The target was the HTH-type transcriptional regulator immR from Oscillospiraceae.

Target sequence: MRIQEIRKSKGIKQKELAAKLGIAANTLSQYETGNREPDLETIKRIALVLEVTVDELLDAKTKAPTLTKKDERDIEKKLADILADLESGQDGLMFSGESIDPTTRELLADSLRNSMEMGKKLAKQKYTPKKYRKED

Starting minibinder: SKEKREEFLRELAEVNRKYNQVLQEAHKRVIEELERLRKAGGFSEEAIEKRYKEFDNEVEEALETLVKIIKKLFKRFSS

Folding the sequences together gives this model.
Amino acid sequence: MRIQEIRKSKGIKQKELAAKLGIAANTLSQYETGNREPDLETIKRIALVLEVTVDELLDAKTKAPTLTKKDERDIEKKLADILADLESGQDGLMFSGESIDPTTRELLADSLRNSMEMGKKLAKQKYTPKKYRKED
Amino acid sequence: SKEKREEFLRELAEVNRKYNQVLQEAHKRVIEELERLRKAGGFSEEAIEKRYKEFDNEVEEALETLVKIIKKLFKRFSS
């Protein structure tokens, strides 16, 4: 379901769309991430507010790039390897002779994770398995 | 010190921002190349797979460069 993609393409902020729908911003966020599925009446209202058809909103033939569980496991393994490499050199992760604090280490790990996630998502964006069937 | 940690985090954010720009630019070139193939009649699943294999290699090389830059950053702040 392409709620977030269509909302962003129309320049509508998440809180703004939630207000127009009469729902909490957290509820709209759950619909956009796929953590919660809207019912049919909610789908119709979203389509109306976004000025698209229900078919366009449902995205029956299009998919957004998402990471699989395998992708997430591969990223976490690579991240662990990179962090171990950084921690094993020159007395580990140090600032001015002191060990890096846990918050800074977590931010480093998050930065690396996000960077690797972006690379995998970009690799998935161009793959459109259904397009070859309609080369007329 | 706290000041050095804050500067490290700012530099880390800048390094990550530049890395993300490199990847986005590389992916834009992938899009442009595949669109030219589509228009020229050379568009096939095999051509797409080949170009994305090359992109995967570019991503890995960029990641290796990112790690090297982060190592240099830690070297500057380790003492």
């Amino acid at each position: 379901m392409r709620i977030q993609e269509i909302r962003k393409s129309k320049g509508i902020k998440q809180k703004e769309l939630a207000a127009k729908l009469g729902i909490a911003a957290n509820t709209l966020s759950q619909y956009e991430t796929g953590n919660r599925e809207p019912d049919l009446e909610t789908i119709k209202r979203i389509a109306l507010v976004l000025e698209v058809t229900v078919d366009e909103l449902l995205d029956a033939k299009t998919k957004a790039p998402t990471l699989t569980k395998k992708d997430e496991r591969d990223i976490e393994k690579k991240l662990a390897d990179i962090l171990a490499d950084l921690e094993s050199g020159q007395d580990g992760l140090m600032f001015s002779g002191e060990s890096i604090d846990p918050t800074t280490r977590e931010l480093l790990a998050d930065s690396l994770r996000n960077s690797m996630e972006m690379g995998k998502k970009l690799a998935k964006q161009k793959y459109t398995p259904k397009k070859y069937r309609k080369e007329d | 010190s706290k000041e050095k940690r804050e500067e490290f985090l700012r530099e880390l954010a800048e390094v990550n921002r530049k890395y993300n720009q490199v990847l986005q630019e590389a992916h834009k070139r992938v899009i442009e190349e595949l669109e030219r193939l589509r228009k020229a009649g050379g568009f096939s699943e095999e051509a797409i797979e080949k170009r994305y294999k090359e992109f995967d290699n570019e991503v890995e090389e960029a990641l290796e460069t990112l790690v090297k830059i982060i190592k240099k950053l830690f070297k500057r702040f380790s003492s």

Every structure and binding outcome here was a prediction from modeled target–binder complexes, not a measurement.

The first candidate carried F8W/L23I in the binder's first helix, where F8 had rested on target F95 and T104, and L23 had only grazed target S115, G119 and L122. It was predicted to bind about as well as the starting design, which remained the reference. W8 also reached target L108, and I23 met target M118 and L122, but these extra hydrophobic contacts brought no evident gain.

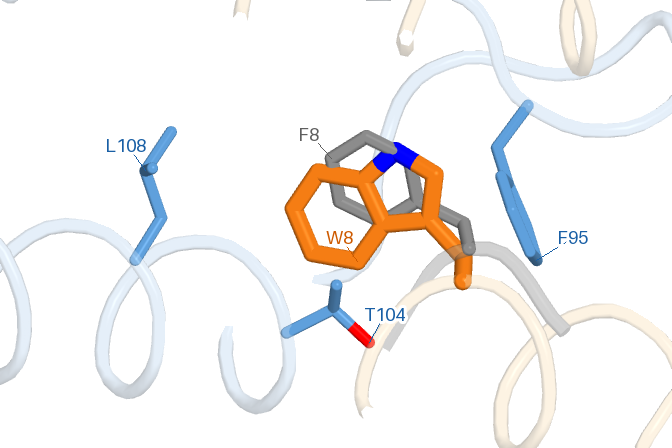
F8W beside target F95, T104 and L108, with the old side chain in gray, the new one in orange and target residues in blue. In every panel, a dashed line is a polar contact in that particular model; the text follows the consensus of the predictions, so the two can differ.

In I31V/E45D, binder I31 had made no steady target contact, and E45, in the second helix, had brushed target Y132. Predicted binding was essentially unchanged, and neither replacement was kept. V31 settled against target Y127 while D45 stayed clear, suggesting that both positions tolerated a slightly shorter side chain.

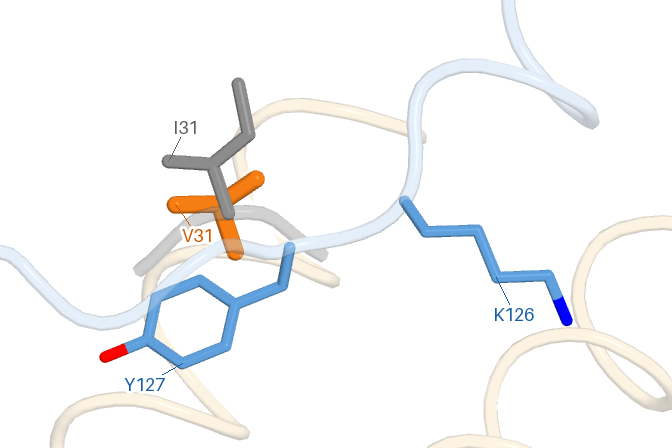
I31V with target K126 and Y127.

L12M/Q24P replaced first-helix residues that had leaned on target L108 and M118, respectively. This candidate was expected to be a weaker binder than the reference. Both contacts survived, and P24 added target L122. Proline cannot donate a backbone hydrogen bond, so it may have strained the helix, although the methionine could also have contributed.

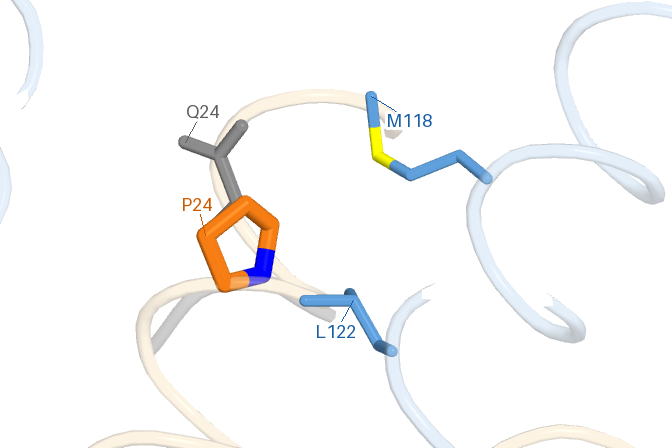
Q24P with target M118 and L122, the old binder laid onto the new pose.

Next came K4G/F55Y/E60M/L63V. Binder K4 had skimmed target S96. In the second helix, F55 had packed against target L122 and A123, E60 had formed a salt bridge with target K78, and L63 had touched target K78, I82 and M116. The candidate was predicted to bind far worse, and no reliable pose emerged. Removing a charge pair while altering two hydrophobic anchors may have been too disruptive.

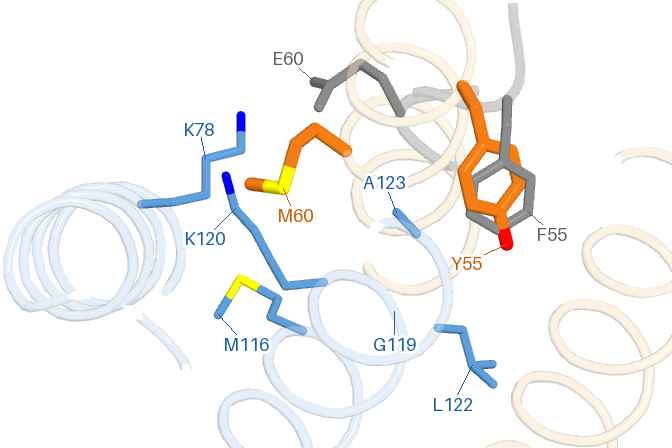
F55Y and E60M with target K78, M116, L122 and A123.

With L9M/K71R, the binder exchanged a leucine lying on target T104 and L107, and a lysine that paired with target D85 and touched L86. It was expected to be neither a stronger nor a weaker binder, so the reference stood. M9 retained only target L107, while R71 preserved both of the lysine's contacts. Either positive side chain apparently suited the aspartate.

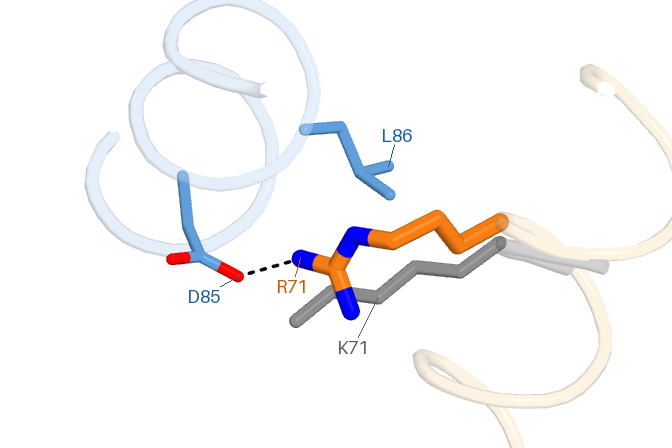
K71R with target D85 and L86.

K4Q/F74V changed the lysine near target S96 and a second-helix phenylalanine nestled among target L93, F95, I100 and L108. The candidate was predicted to bind more weakly. Q4 gained a hydrogen bond to target S96, but V74 reached only target L93. Valine was probably too small to fill this hydrophobic pocket.

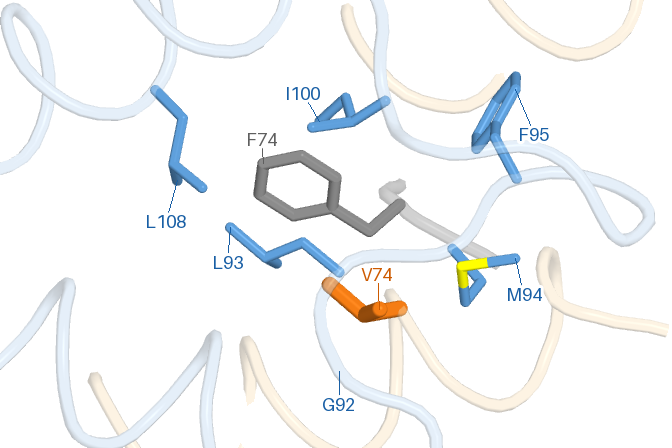
F74V with target L93, F95, I100 and L108.

L9V/F74W/F77N/S78L involved the same pocket, the leucine on target T104 and L107, and the binder's C-terminal end. There, F77 had packed on target F95 and shared a backbone hydrogen bond with S96, while S78 had bonded, backbone to backbone, with target S96 and G97.

This candidate was predicted to bind worse. W74 kept only target F95 and I100, V9 kept only L107, and N77 lost steady contact. L78 touched target F95, but the backbone bonds were gone. A poorer pocket fit and a looser hold on the target's loop were both plausible causes.

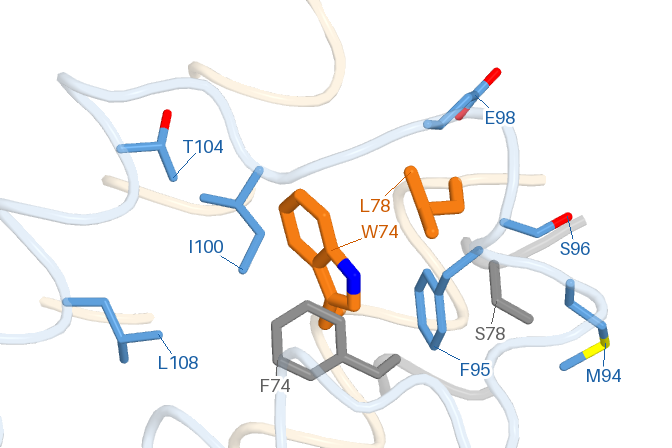
F74W and S78L with target F95, S96, I100 and L108.

In S1G/L12I/L23K/K75R, binder S1 had barely reached target S96, L12 had sat on target L108, L23 had lain loosely by target S115, G119 and L122, and K75 had lacked a steady partner. The result was expected to be a weaker binder. I12 kept its contact, G1 and R75 made little or none, and K23 hydrogen-bonded to the backbone of target S115. A charge beside a largely nonpolar surface may have been costly, though binder F74 also lost target F95.

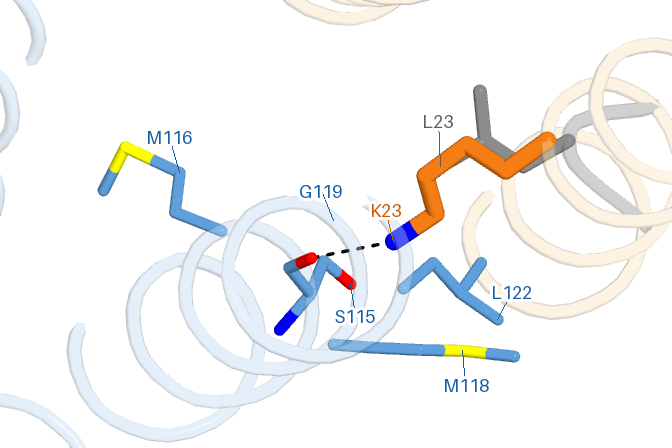
L23K with target S115, G119 and L122, the old binder laid onto the new pose.

Of the binder residues replaced in Q21E/H27Y/V30F/V59A, only H27 had engaged firmly, touching target L122 and Q125 and hydrogen-bonding to the L122 backbone. V59 had grazed target G119. The candidate was predicted to bind more weakly than the reference. Y27 still packed on target L122 but lost the bond and Q125, and the other three made no steady contact. Histidine may have fitted the end of this target helix better.

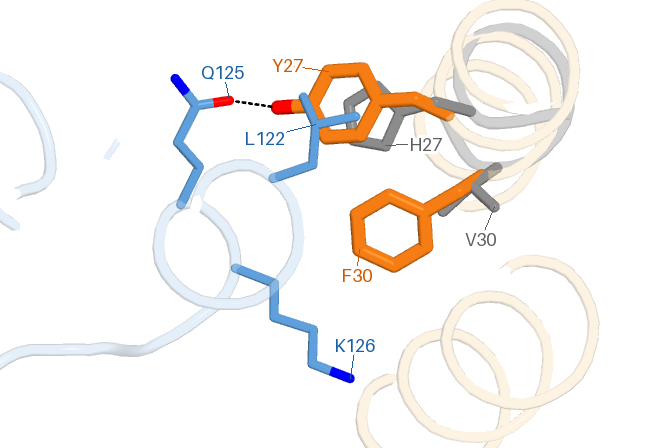
H27Y and V30F with target L122, Q125 and K126, the old binder laid onto the new pose.

N20D/L23A/Q24I/Y52R altered binder N20 and Q24, both on target M118, the lightly engaged L23, and Y52, which had lain against target A123 and K126. This combination was predicted to bind worse. D20 and I24 held target M118, and A23 made only glancing contact. New hydrogen bonds linked D20 to target S115 and R52 to the backbone of target A123, with R52 also touching Y127. The contacts offered no clear explanation for the decline.

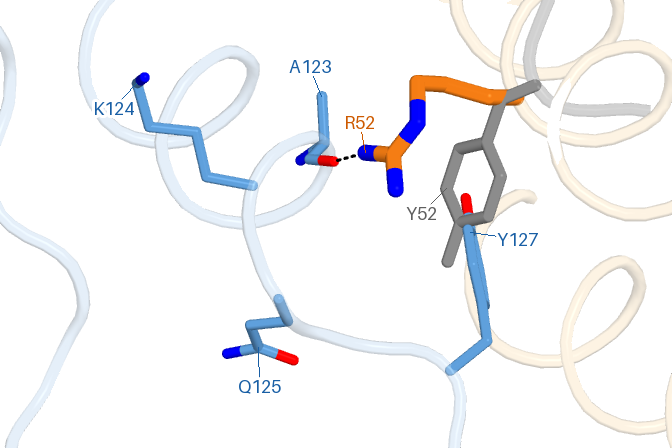
Y52R with target A123 and Y127, the old binder laid onto the new pose.

V67L/S78W enlarged a second-helix valine resting on target I82 and the serine whose backbone held target S96 and G97. A much weaker binder was expected. L67 stayed on target I82, but W78 lost the backbone bonds and hardly touched target F95, which binder R5 and F8 also released. The bulky ring may have unsettled the packing around the target's loop.

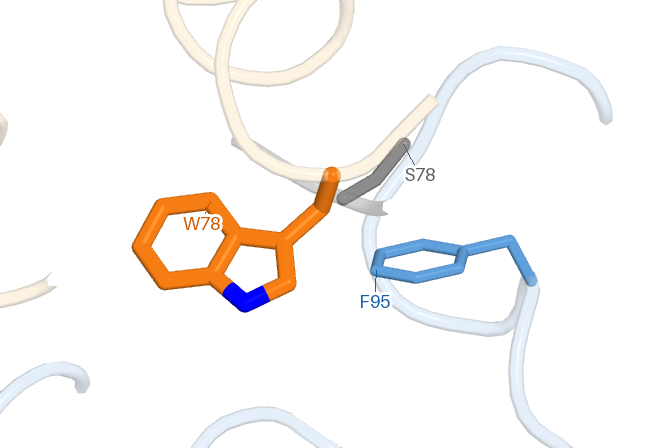
S78W with target F95, the old binder laid onto the new pose.

F77L/S78N changed the phenylalanine on target F95 and the neighboring serine, both backbone-bonded to the target's loop. The candidate was predicted to bind more tightly and became the reference. L77 preserved the phenylalanine's contacts, while N78 hydrogen-bonded to the backbone of target D91, S96 and G97 and packed on M94. Binder K4, F8 and L12 also gained contacts. Asparagine's amide probably suited the exposed backbone, although neither replacement was tested alone.

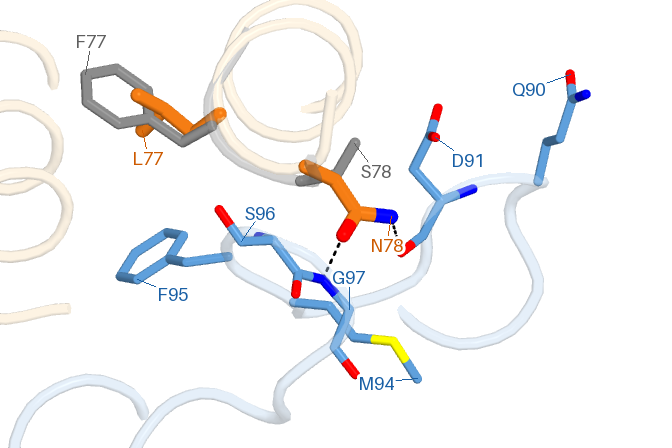
S78N and F77L with target D91, M94, F95, S96 and G97.

K4R/L12K/E49K/I70F was built on this new reference. Binder K4 had touched target F95 and S96, L12 had covered target L108 and S111, E49 had lacked steady contact, and I70, in the second helix, had packed on target L86 and L108.

The candidate was predicted to bind far more weakly. R4 and K49 made no steady contact. K12 left target L108 for L107 and a hydrogen bond to S111, while F70 traded target L86 for S111 and L112. A charge and a larger ring around target L108 likely disturbed the hydrophobic core of the interface.

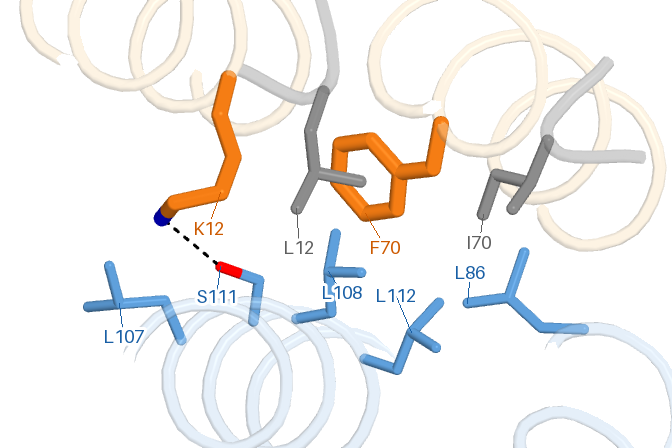
L12K and I70F with target L86, L107, L108, S111 and L112.

In R5L/L12A/Q24N/L77V, binder R5 had formed a salt bridge with target D101 and, like L77, packed on target F95. L12 had rested on target L108 and S111, and Q24 on M118. This was expected to be a far weaker binder. L5 found target F95, I100 and T104 but forfeited the salt bridge, and N24 kept target M118. A12 and V77 lost steady contact, probably because they were too short.

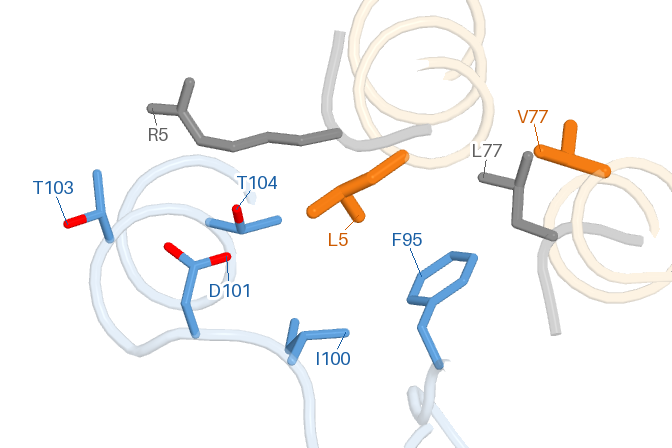
R5L and L77V with target F95, I100, D101 and T104.

F8I/L12R/F43L/I70K replaced the three binder residues F8, L12 and I70, all touching target L108, along with F43, a loop residue then without a steady partner. It was predicted to bind much worse, with no trustworthy pose. Two positive charges would have faced target leucines, a likely penalty because burying an unpaired charge is costly.

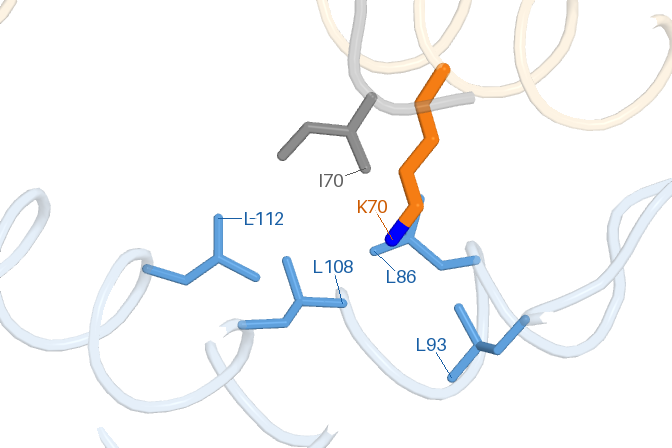
I70K with target L86, L93, L108 and L112, the variant laid onto the earlier design's pose.

Before Y19V/I70R/K71D/L77K, binder Y19 had rested on target S115, I70 on L86 and L108, and L77 on F95, while K71 had paired with target D85. The candidate was predicted to bind far more weakly, and its placement was uncertain. In the reference pose, D71 would presumably have repelled target D85, and R70 and K77 would have brought charges to hydrophobic sites.

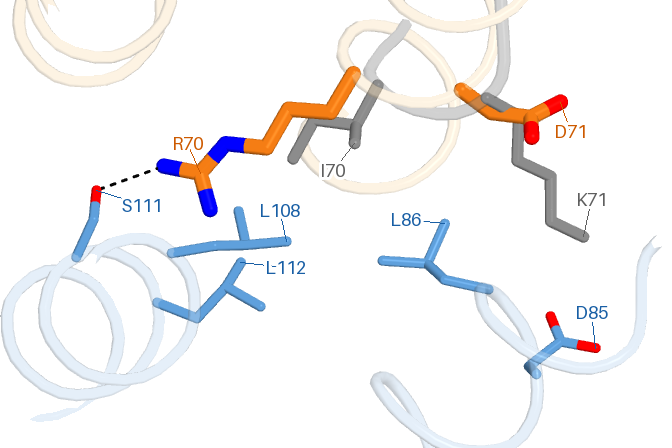
I70R and K71D with target D85, L86, L108 and L112.

L63M/F74R exchanged the binder leucine on target K78, I82 and M116 and the phenylalanine in the pocket by target F95. It was expected to be a much weaker binder. M63 retained only target I82. R74 hydrogen-bonded to the backbone of target L86 and G92 and touched L93, but gave up F95, I100 and L108. Those bonds probably could not make up for the lost hydrophobic packing.

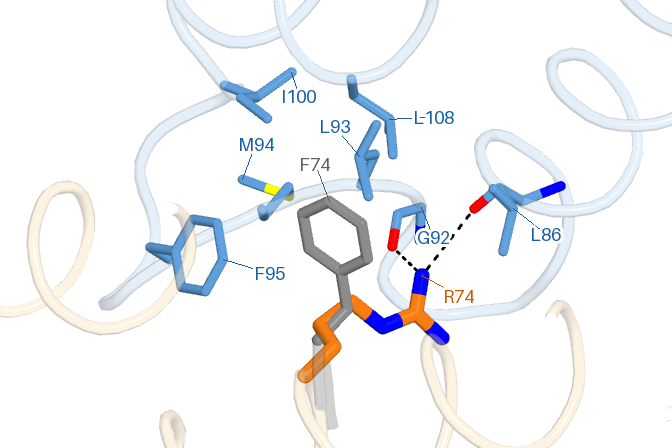
F74R with target L86, G92, L93, F95, I100 and L108.

V15S/I31M/R38F/K71R changed two first-helix residues without steady contact, V15 and R38, plus I31, by then on target Y127, and K71, on target D85 and L86. The candidate was predicted to bind better and became the reference. S15 stayed clear of the target, M31 kept Y127, R71 kept only the salt bridge, and F38 packed on target P129. Aromatic rings often stack well on proline, and R38 had sat near the like charge of target K131 in the starting design. R38F was therefore a plausible contributor, though it was never isolated.

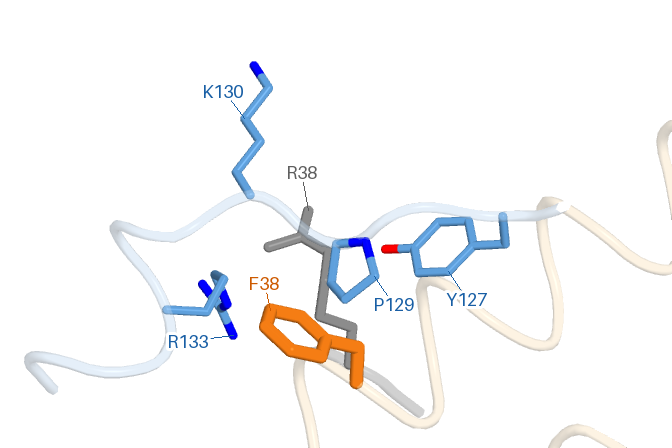
R38F with target Y127, P129, K130 and R133, the old binder laid onto the new pose.

That candidate was the best overall, carrying V15S/I31M/R38F/K71R/F77L/S78N. Its interface was modeled with confidence, and it was predicted to bind far more tightly than the starting design.

Final sequence: SKEKREEFLRELAESNRKYNQVLQEAHKRVMEELERLFKAGGFSEEAIEKRYKEFDNEVEEALETLVKIIRKLFKRLNS

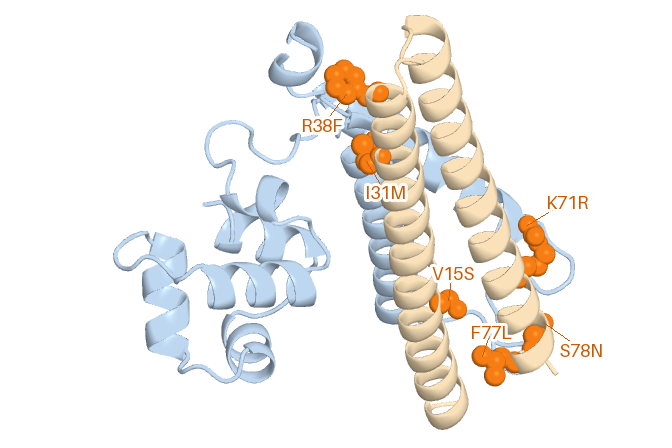
The whole final complex, with the target in pale blue, the binder in pale orange and side chains that differ from the start as orange spheres.

Against this target, the predictions favored a closely fitted hydrophobic core. Binder positions 8, 12, 70 and 74 surrounded target L108, with an aromatic ring at 8, leucine at 12, isoleucine at 70 and phenylalanine at 74. Binder L77 covered target F95, while F55 and L63 extended the nonpolar face to target L122 and I82.

Around that core, they favored positive side chains at binder 5 and 71, facing target D101 and D85, and compact polar residues that could bond to target backbone, namely histidine at 27 and asparagine at 78. The best design also set binder M31 and F38 against target Y127 and P129.

Since replacements always came in groups, the warnings remained inferences. The predictions argued against charges at binder 12, 70, 74 or 77, shrinking the hydrophobic anchors, an acid opposite target D85, a bulky hydrophobic residue at binder 78, and proline in the middle of a helix.